# Minibinder mutants against an HTH MarR-type domain-containing protein

Target, an HTH MarR-type domain-containing protein from Actinomycetes: MTGETERREAAEQLALTLVGAGMQRMGARAIAAFLFSEEESLTAGDLAQELGVSAGSVSGAIKMVAQMGLIERIYVAGSRREHFRMRDNAWTTLYSRQHSVVTDVLDAVEKGVGAVGPGRAHDRLEYMRDFYTFLINEAPMLVERFEQQRRGEPRS

Starting minibinder, 89 residues: HETQLQRAMRLAAALFRKFWNEKARESDRVQRAIDALTEELEALEAAGDPANEDRMADLRAQIDALNIRMGDIQMKRLGYHNMIKFLTQ

Co-folded model of the target and the binder:
Amino acid sequence: MTGETERREAAEQLALTLVGAGMQRMGARAIAAFLFSEEESLTAGDLAQELGVSAGSVSGAIKMVAQMGLIERIYVAGSRREHFRMRDNAWTTLYSRQHSVVTDVLDAVEKGVGAVGPGRAHDRLEYMRDFYTFLINEAPMLVERFEQQRRGEPRS
Amino acid sequence: HETQLQRAMRLAAALFRKFWNEKARESDRVQRAIDALTEELEALEAAGDPANEDRMADLRAQIDALNIRMGDIQMKRLGYHNMIKFLTQ
């Protein structure tokens, strides 16, 4: 009836949103399948059946999504196949690994500071550098605060 | 009148868009490499000649490495996208 249809439509919408953010289509579809699955784990065959494609077609998507830190390989007793699941901390892991995108901006800004003499351009570049340096330094504490709040632990 | 913070955020968003586009082009190049190696691998698999086993193993290893690299590319593109949205809210 409508529950499974609604779940499948929601998974498709998430995949389209990720593609809109620049993600490769098969990777985006794989992420949505893992996120919306009620199973403890999926094999490549399970994922291929869910997506309506061959097992070979999903192998690359699994490697890509695992490299992003979103899924992990696990051992399942009684199975000779590789099993994968969403990591418990998938999204905070991804956020932590995305740290390098801020350093890309900082590297560009530092070169700009070195290239201009005193003046308004220099002052703007220094402000930008200071802002992104602050963001980099605060990011680990934000992740820690989120995880503490989720567990209900007192803040230190 | 645009504040100093607003100006800094606008310039940062432009840099992230530039990086996002550069990674989009890299993603296209990597995908084309994957497609070409996959086509060769599939042809060799269809031929079924045992003499090709070393080449097929090498192709599989190269395809695996490129898919792993695609994961790094997608991680960066998603990060750039999220920063652009944050900076333009």
């Amino acid at each position: 009836m409508t529950g499974e249809t609604e779940r499948r439509e929601a998974a498709e919408q998430l995949a389209l949103t990720l593609v809109g953010a620049g993600m490769q289509r098969m990777g985006a579809r794989a992420i949505a399948a893992f996120l919306f699955s009620e199973e403890e784990s999926l094999t490549a065959g399970d994922l291929a059946q869910e997506l309506g494609v061959s097992a070979g077609s999903v192998s690359g998507a699994i490697k890509m999504v695992a490299q992003m830190g979103l899924i992990e390989r696990i051992y399942v007793a009684g199975s000779r196949r590789e099993h994968f699941r969403m990591r418990d901390n998938a999204w905070t892991t991804l956020y932590s690994r995305q740290h390098s995108v801020v350093t890309d901006v900082l590297d560009a800004v530092e070169k700009g500071v070195g290239a201009v003499g005193p003046g308004r351009a220099h002052d703007r570049l220094e402000y930008m550098r200071d802002f992104y340096t602050f963001l980099i330094n605060e990011a680990p504490m934000l992740v820690e605060r989120f995880e503490q709040q989720r567990r209900g632990e007192p803040r230190s | 009148h645009e504040t100093q913070l607003q100006r800094a955020m606008r310039l940062a968003a432009a840099l992230f868009r530039k990086f996002w586009n550069e990674k989009a082009r890299e993603s296209d190049r990597v995908q084309r490499a994957i497609d070409a190696l996959t086509e060769e691998l599939e042809a060799l698999e269809a031929a079924g000649d045992p003499a090709n086993e070393d080449r097929m193993a090498d192709l599989r290893a190269q395809i695996d490495a490129l898919n792993i690299r695609m994961g790094d590319i997608q991680m960066k593109r998603l990060g750039y996208h999220n920063m652009i949205k944050f900076l333009t809210q």

The site was mostly helical. Helix 1 of the starting binder lay against a largely hydrophobic target surface that included Val101, Val105, Tyr127 and Tyr132. Helix 2 ran past target Ala21, the loop from Gly22 to Gln24, and Met64 and Met68, with polar contacts to target Lys63, Gln67 and Asp104.

All structures and binding outcomes here were computed, and none was tested by experiment. Each mutant was made from the incumbent, the best design up to that point, and compared with it.

## 1. Met75 to Arg

Next to the incumbent, the Met75 to Arg mutant was predicted to bind about equally well. On binder helix 2, Met75 had rested against target Arg97. Arginine kept that contact, reached target Leu94 and hydrogen-bonded through its backbone to Gln98. Contacts also appeared elsewhere with target Met128, Phe131 and Tyr132, but the additions brought no clear benefit, and Met75 stayed.

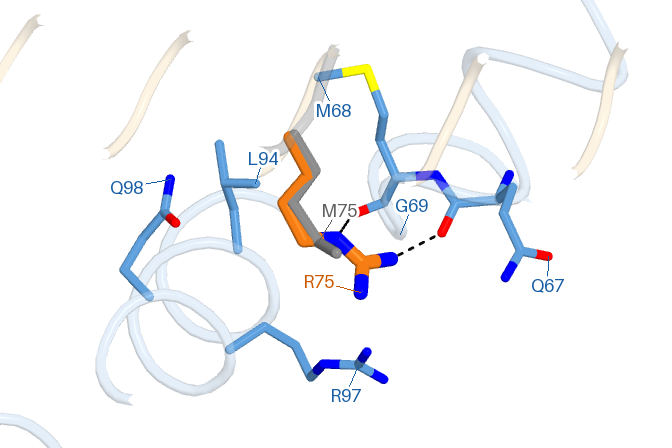
Met75 to Arg is shown with the old side chain in gray, the new one in orange, and target residues including Leu94, Arg97 and Gln98 in blue. The close-ups each come from a single predicted structure, whose polar contacts are dashed; the text goes by what most predictions agree on, which may be fewer bonds.

## 2. Leu15 to Ile

For Leu15 to Ile, computed binding was on par with the incumbent's. Leucine on helix 1 had touched target Val105, and isoleucine touched Met128 as well. This hydrophobic patch seemed to accept either shape, and the mutation was not carried forward.

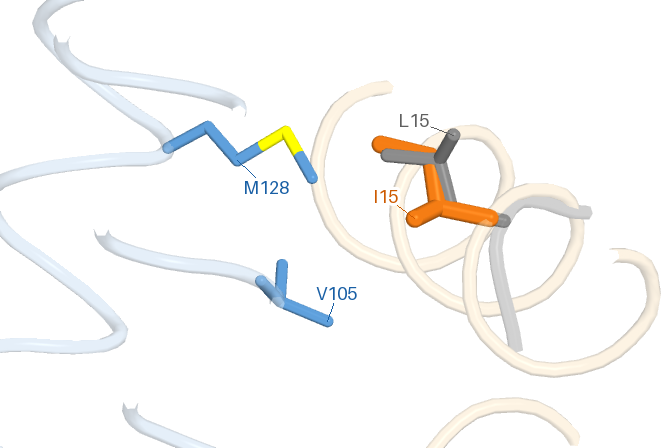
Leu15 to Ile is shown beside target Val105 and Met128.

## 3. Ala12 to Asp

Ala12 to Asp gave no real change in predicted binding. Alanine on helix 1 had sat against target Tyr132. Aspartate added a hydrogen bond to that tyrosine and a contact with target Met128, while binder Arg7 lost its close like-charge approach to target Arg124. The cost of placing a carboxylate among hydrophobic groups may have offset these gains. Ala12 was retained.

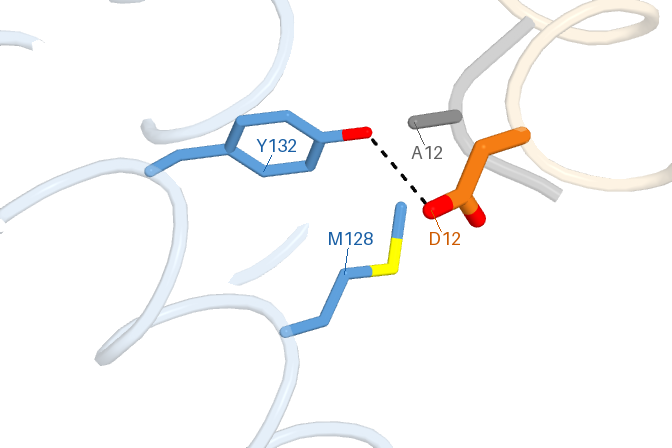
Ala12 to Asp appears with target Met128 and Tyr132.

## 4. Tyr80 to Arg

With Tyr80 to Arg, predicted binding went down sharply. The tyrosine on helix 2 had lain against target Val101 and hydrogen-bonded to Asp104. Arginine still met Val101 and formed a salt bridge with Asp104, but binder Lys76 lost its own bridge to that aspartate. Binder Phe19 also parted from Asp104, and binder Ala12 from target Tyr132.

The arginine may have competed with Lys76 for the same charge, while its flexible chain made a poor substitute for a rigid ring. The incumbent kept Tyr80.

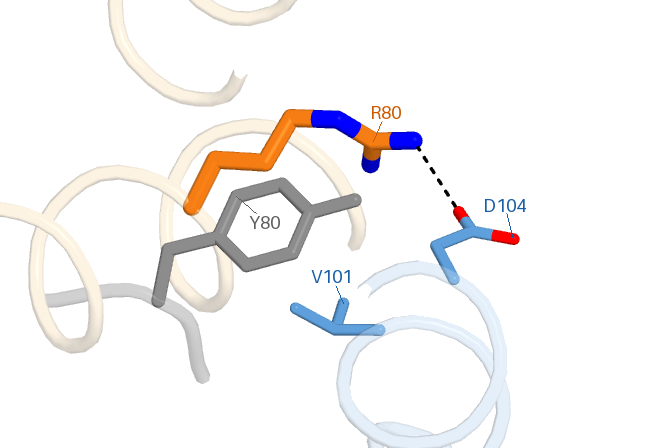
Tyr80 to Arg is drawn with target Val101 and Asp104.

## 5. Gln31 to Ile

The Gln31 to Ile mutant was expected to bind about as well as the incumbent. This helix 1 position only grazed target Gln24, whether it carried an amide or a hydrocarbon. A new contact between binder Met70 and the same glutamine made no evident difference, and the mutation was dropped.

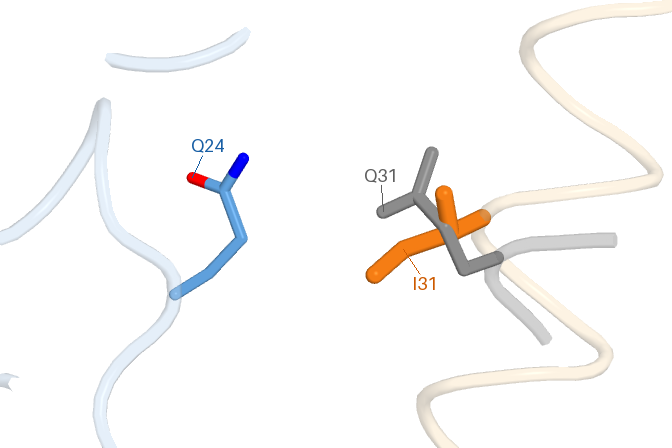
Gln31 to Ile is shown near target Gln24.

## 6. Gly71 to Met

When Gly71 to Met was assessed, its computed binding was far weaker than the incumbent's. Gly71 on helix 2 had lain just within reach of target Met64, Gln67 and Met68. The mutant could not be placed reliably on the target, so its contacts were unknown. A likely explanation was that glycine let the helices approach closely and left no room for a long side chain. Gly71 stayed.

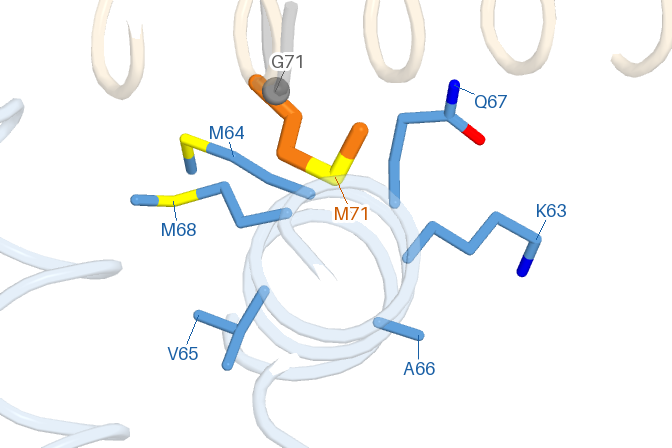
Gly71 to Met is laid onto the earlier design's pose, alongside target residues Lys63 through Met68.

## 7. Ala8 to Val

Ala8 to Val amounted to no clear change in predicted affinity. Alanine on helix 1 had only skimmed target Tyr127 and Met128, whereas valine made fuller contact with both. There was apparently room for a slightly larger hydrophobic group but little reward for supplying one, and Ala8 was retained.

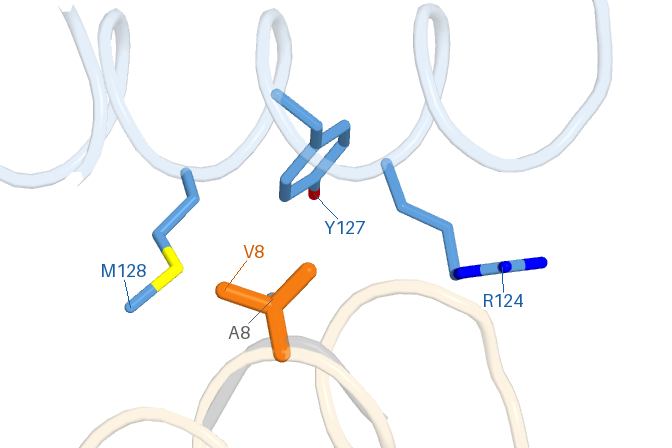
Ala8 to Val appears among target Arg124, Tyr127 and Met128.

## 8. Ala8 to Tyr and Gly71 to Leu

With Ala8 to Tyr and Gly71 to Leu together, predicted binding fell steeply. Both original residues had made only light contact, Ala8 with target Tyr127 and Met128, and Gly71 with target Met64, Gln67 and Met68. No dependable bound arrangement emerged for the mutant. Crowding at position 71 would have matched the methionine result, but the tyrosine was not tried alone and could also have contributed. Neither mutation was kept.

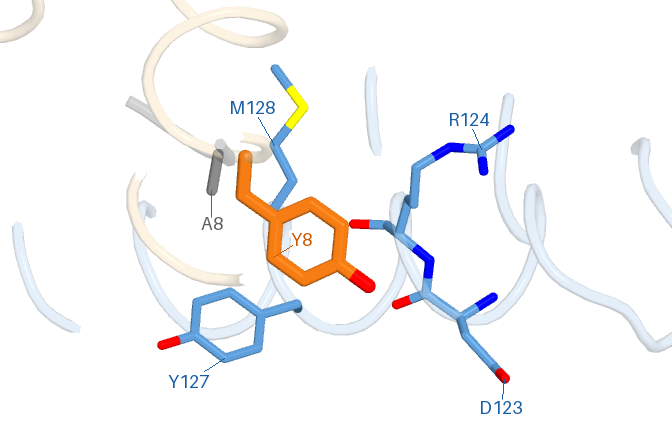
Ala8 to Tyr is shown with target Asp123, Arg124, Tyr127 and Met128.

## 9. Leu11 to Phe

Compared with the incumbent, the Leu11 to Phe mutant was modelled as binding about equally well. Leucine on helix 1 had scarcely reached target Met128, while the ring settled against both Met128 and Leu125. Binder Ala12 also gained contact with target Met128, and binder Met83 with target Tyr132. The contacts did not explain why this extra hydrophobic coverage failed to help. Leu11 stayed.

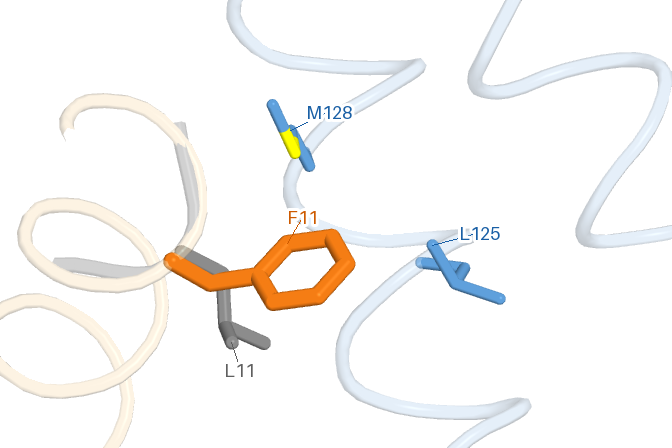
Leu11 to Phe is drawn beside target Leu125 and Met128.

## 10. Leu15 to Thr and Phe19 to Asn

For Leu15 to Thr with Phe19 to Asn, computed binding was level with the incumbent's. On helix 1, Leu15 had leaned on target Val105, and Phe19 on Asp104 and Val105. The smaller, polar replacements made only glancing contact, threonine with target Met128 and asparagine with Val105. That suggested the two large side chains together contributed little net benefit. The incumbent was unchanged.

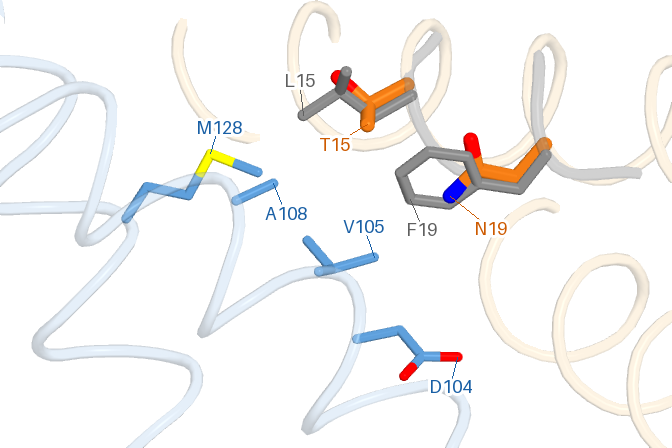
Leu15 to Thr and Phe19 to Asn appear with target Asp104, Val105, Ala108 and Met128.

## 11. Ile68 to Tyr and Asp72 to Lys

Ile68 to Tyr with Asp72 to Lys was a large regression in predicted binding. Both original helix 2 residues had pressed against target Gln67, and Asp72 had hydrogen-bonded to it. Tyrosine hardly met the glutamine, and lysine found no stable partner on the target. A lysine side chain cannot accept a hydrogen bond as aspartate does, so a lost hold on Gln67 was a plausible cause, although the mutations were not separated. Both were discarded.

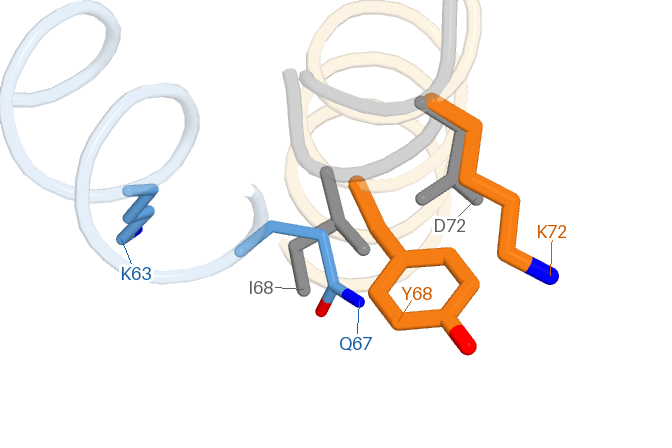
Ile68 to Tyr and Asp72 to Lys are shown with target Lys63 and Gln67.

## 12. Met75 to Thr

With Met75 to Thr, predicted binding went up. Where methionine had met target Arg97, threonine also touched Leu94 and Gln98 and hydrogen-bonded through its backbone to Gln98. Next to it on helix 2, binder Gln74 lost some contact with target Gln24.

Arginine at this position had gained the Leu94 contact and the backbone bond without benefit, so those alone did not explain the result. The short, branched threonine may simply have fitted better against Gln98, without bringing a positive charge near Arg97. This mutant became the incumbent.

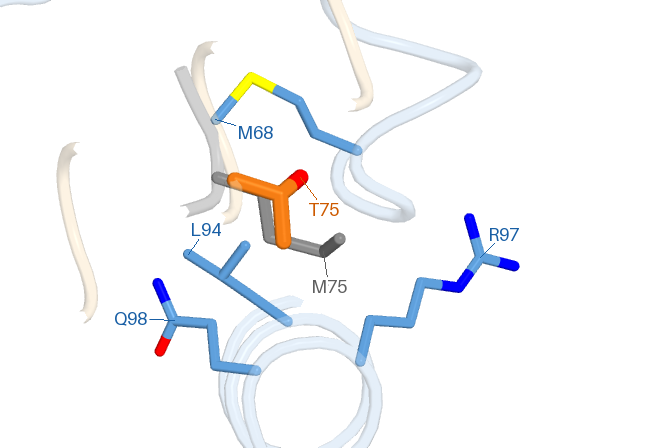
Met75 to Thr is drawn among target Met68, Leu94, Arg97 and Gln98.

## 13. Ala12 to Gly and Leu15 to Gly

Next to the incumbent, the mutant with Ala12 to Gly and Leu15 to Gly was predicted to bind better. Ala12 had contacted target Tyr132 and Leu15 target Val105, but the glycines only brushed this surface. Elsewhere on helix 1, the backbone of Ala8 gained a hydrogen bond to target Tyr132, Met9 reached target Phe131, and Phe16 traded target Tyr132 for Val102. Binder Thr75 lost its backbone bond to target Gln98.

Glycine usually costs a helix stability, but removing side chains here may have let helix 1 settle more favorably on the target. Neither mutation could be credited alone, and both were carried forward.

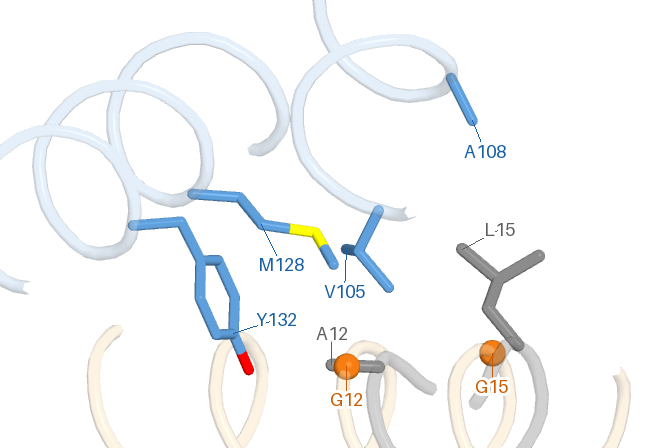
Ala12 to Gly and Leu15 to Gly appear with target Val105, Ala108, Met128 and Tyr132.

## 14. Phe16 to Tyr

The modelled binding of Phe16 to Tyr was comparable to the incumbent's. The helix 1 phenylalanine had nestled among target Val101, Val102 and Val105. Tyrosine stayed against Val101 and Val105 and hydrogen-bonded to the backbone of Val101 and Val102. Meanwhile binder Leu78 parted from target Ala21, and binder Met83 from target Val102. Gains and losses may have cancelled, and Phe16 remained.

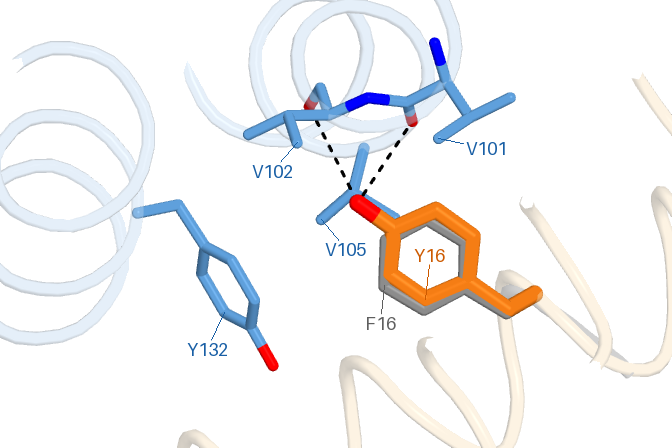
Phe16 to Tyr is shown beside target Val101, Val102, Val105 and Tyr132.

## 15. Gln74 to Ser

Gln74 to Ser was a predicted improvement on the incumbent. Glutamine on helix 2 had sat among target Met23, Met64 and Met68 and hydrogen-bonded to the backbone of Gln24. Serine gave up Met64 but preserved the rest. New contacts joined binder Trp20 to target Ala21, binder Met70 to target Gln24, and binder Lys76 to target Val101. Making the same bond with a shorter side chain possibly drew the surrounding surfaces together. Ser74 was adopted.

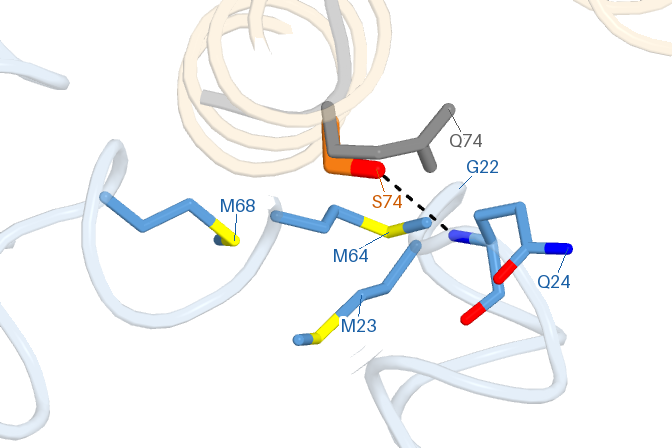
Gln74 to Ser is drawn with target Gly22, Met23, Gln24, Met64 and Met68.

## 16. Ile68 to Ala

With Ile68 to Ala, predicted binding stayed about where it was. Alanine on helix 2 still touched target Gln67, so the bulk of isoleucine appeared dispensable. This suggested that mutant 11 had suffered from the added tyrosine, the change at Asp72, or both, more than from losing isoleucine. Ile68 was left in place.

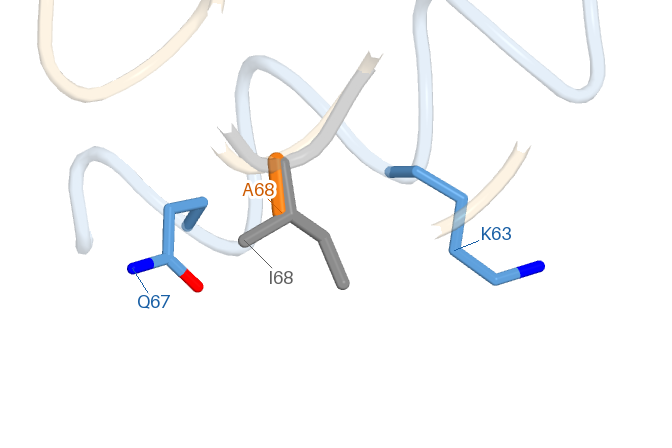
Ile68 to Ala appears beside target Lys63 and Gln67.

## 17. Leu5 to Ala and His81 to Tyr

The mutant with Leu5 to Ala and His81 to Tyr was expected to bind about as well as the incumbent. On helix 1, alanine kept leucine's contact with target Tyr127 but no longer reached Phe131. On helix 2, tyrosine lay against target Ala21 as histidine had, and binder Leu78 lost touch with target Gln98. The pair seemed tolerated, but neither mutation was adopted.

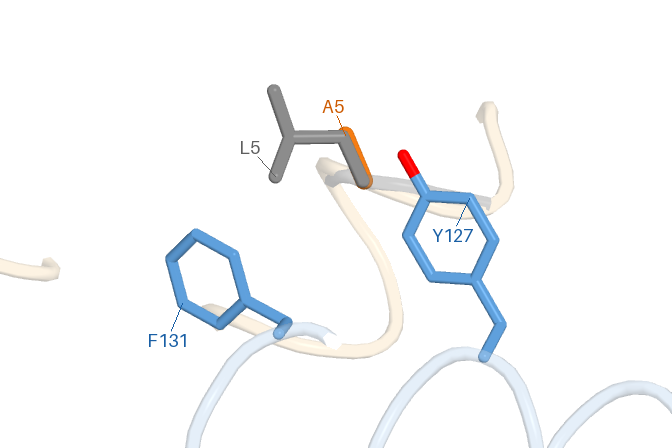
Leu5 to Ala is shown with target Tyr127 and Phe131.

## The resulting design

The best design overall carried Ala12 to Gly, Leu15 to Gly, Gln74 to Ser and Met75 to Thr. It was predicted to bind far better than the start, and its interface was modelled with confidence.

Final sequence: HETQLQRAMRLGAAGFRKFWNEKARESDRVQRAIDALTEELEALEAAGDPANEDRMADLRAQIDALNIRMGDISTKRLGYHNMIKFLTQ

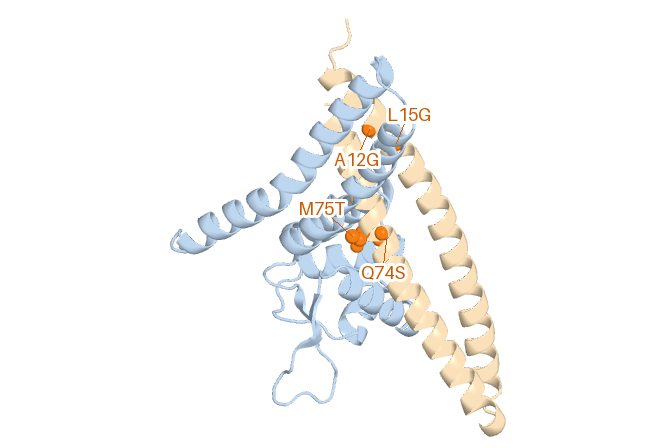
The whole final complex is shown with the target in pale blue, the binder in pale orange, and the side chains that differ from the start as orange spheres.

## What this target wanted from a binder

The predictions favored a close fit over added bulk. On binder helix 2, that meant glycine at 71, a short hydrogen-bonding serine at 74 facing the backbone of target Gln24, and a compact threonine at 75 beside target Arg97 and Gln98. They also favored keeping aromatic Tyr80, together with Lys76, against target Val101 and Asp104. An acceptor such as Asp72 for target Gln67 probably mattered too, though it was changed only as part of a pair.

On helix 1, the predictions preferred glycines at 12 and 15 together. Hydrophobic neighbors covered the surface around them, with Phe16 on the target's valines and Leu5, Ala8 and Met9 around target Tyr127 and Phe131. Extra hydrophobic contact at binder positions 8, 11 or 15 and new hydrogen bonds at 12 or 16 gave no clear computed gain.

The changes to avoid, by the same predictions, were a large side chain at 71, arginine at 80, and tyrosine at 68 combined with lysine at 72.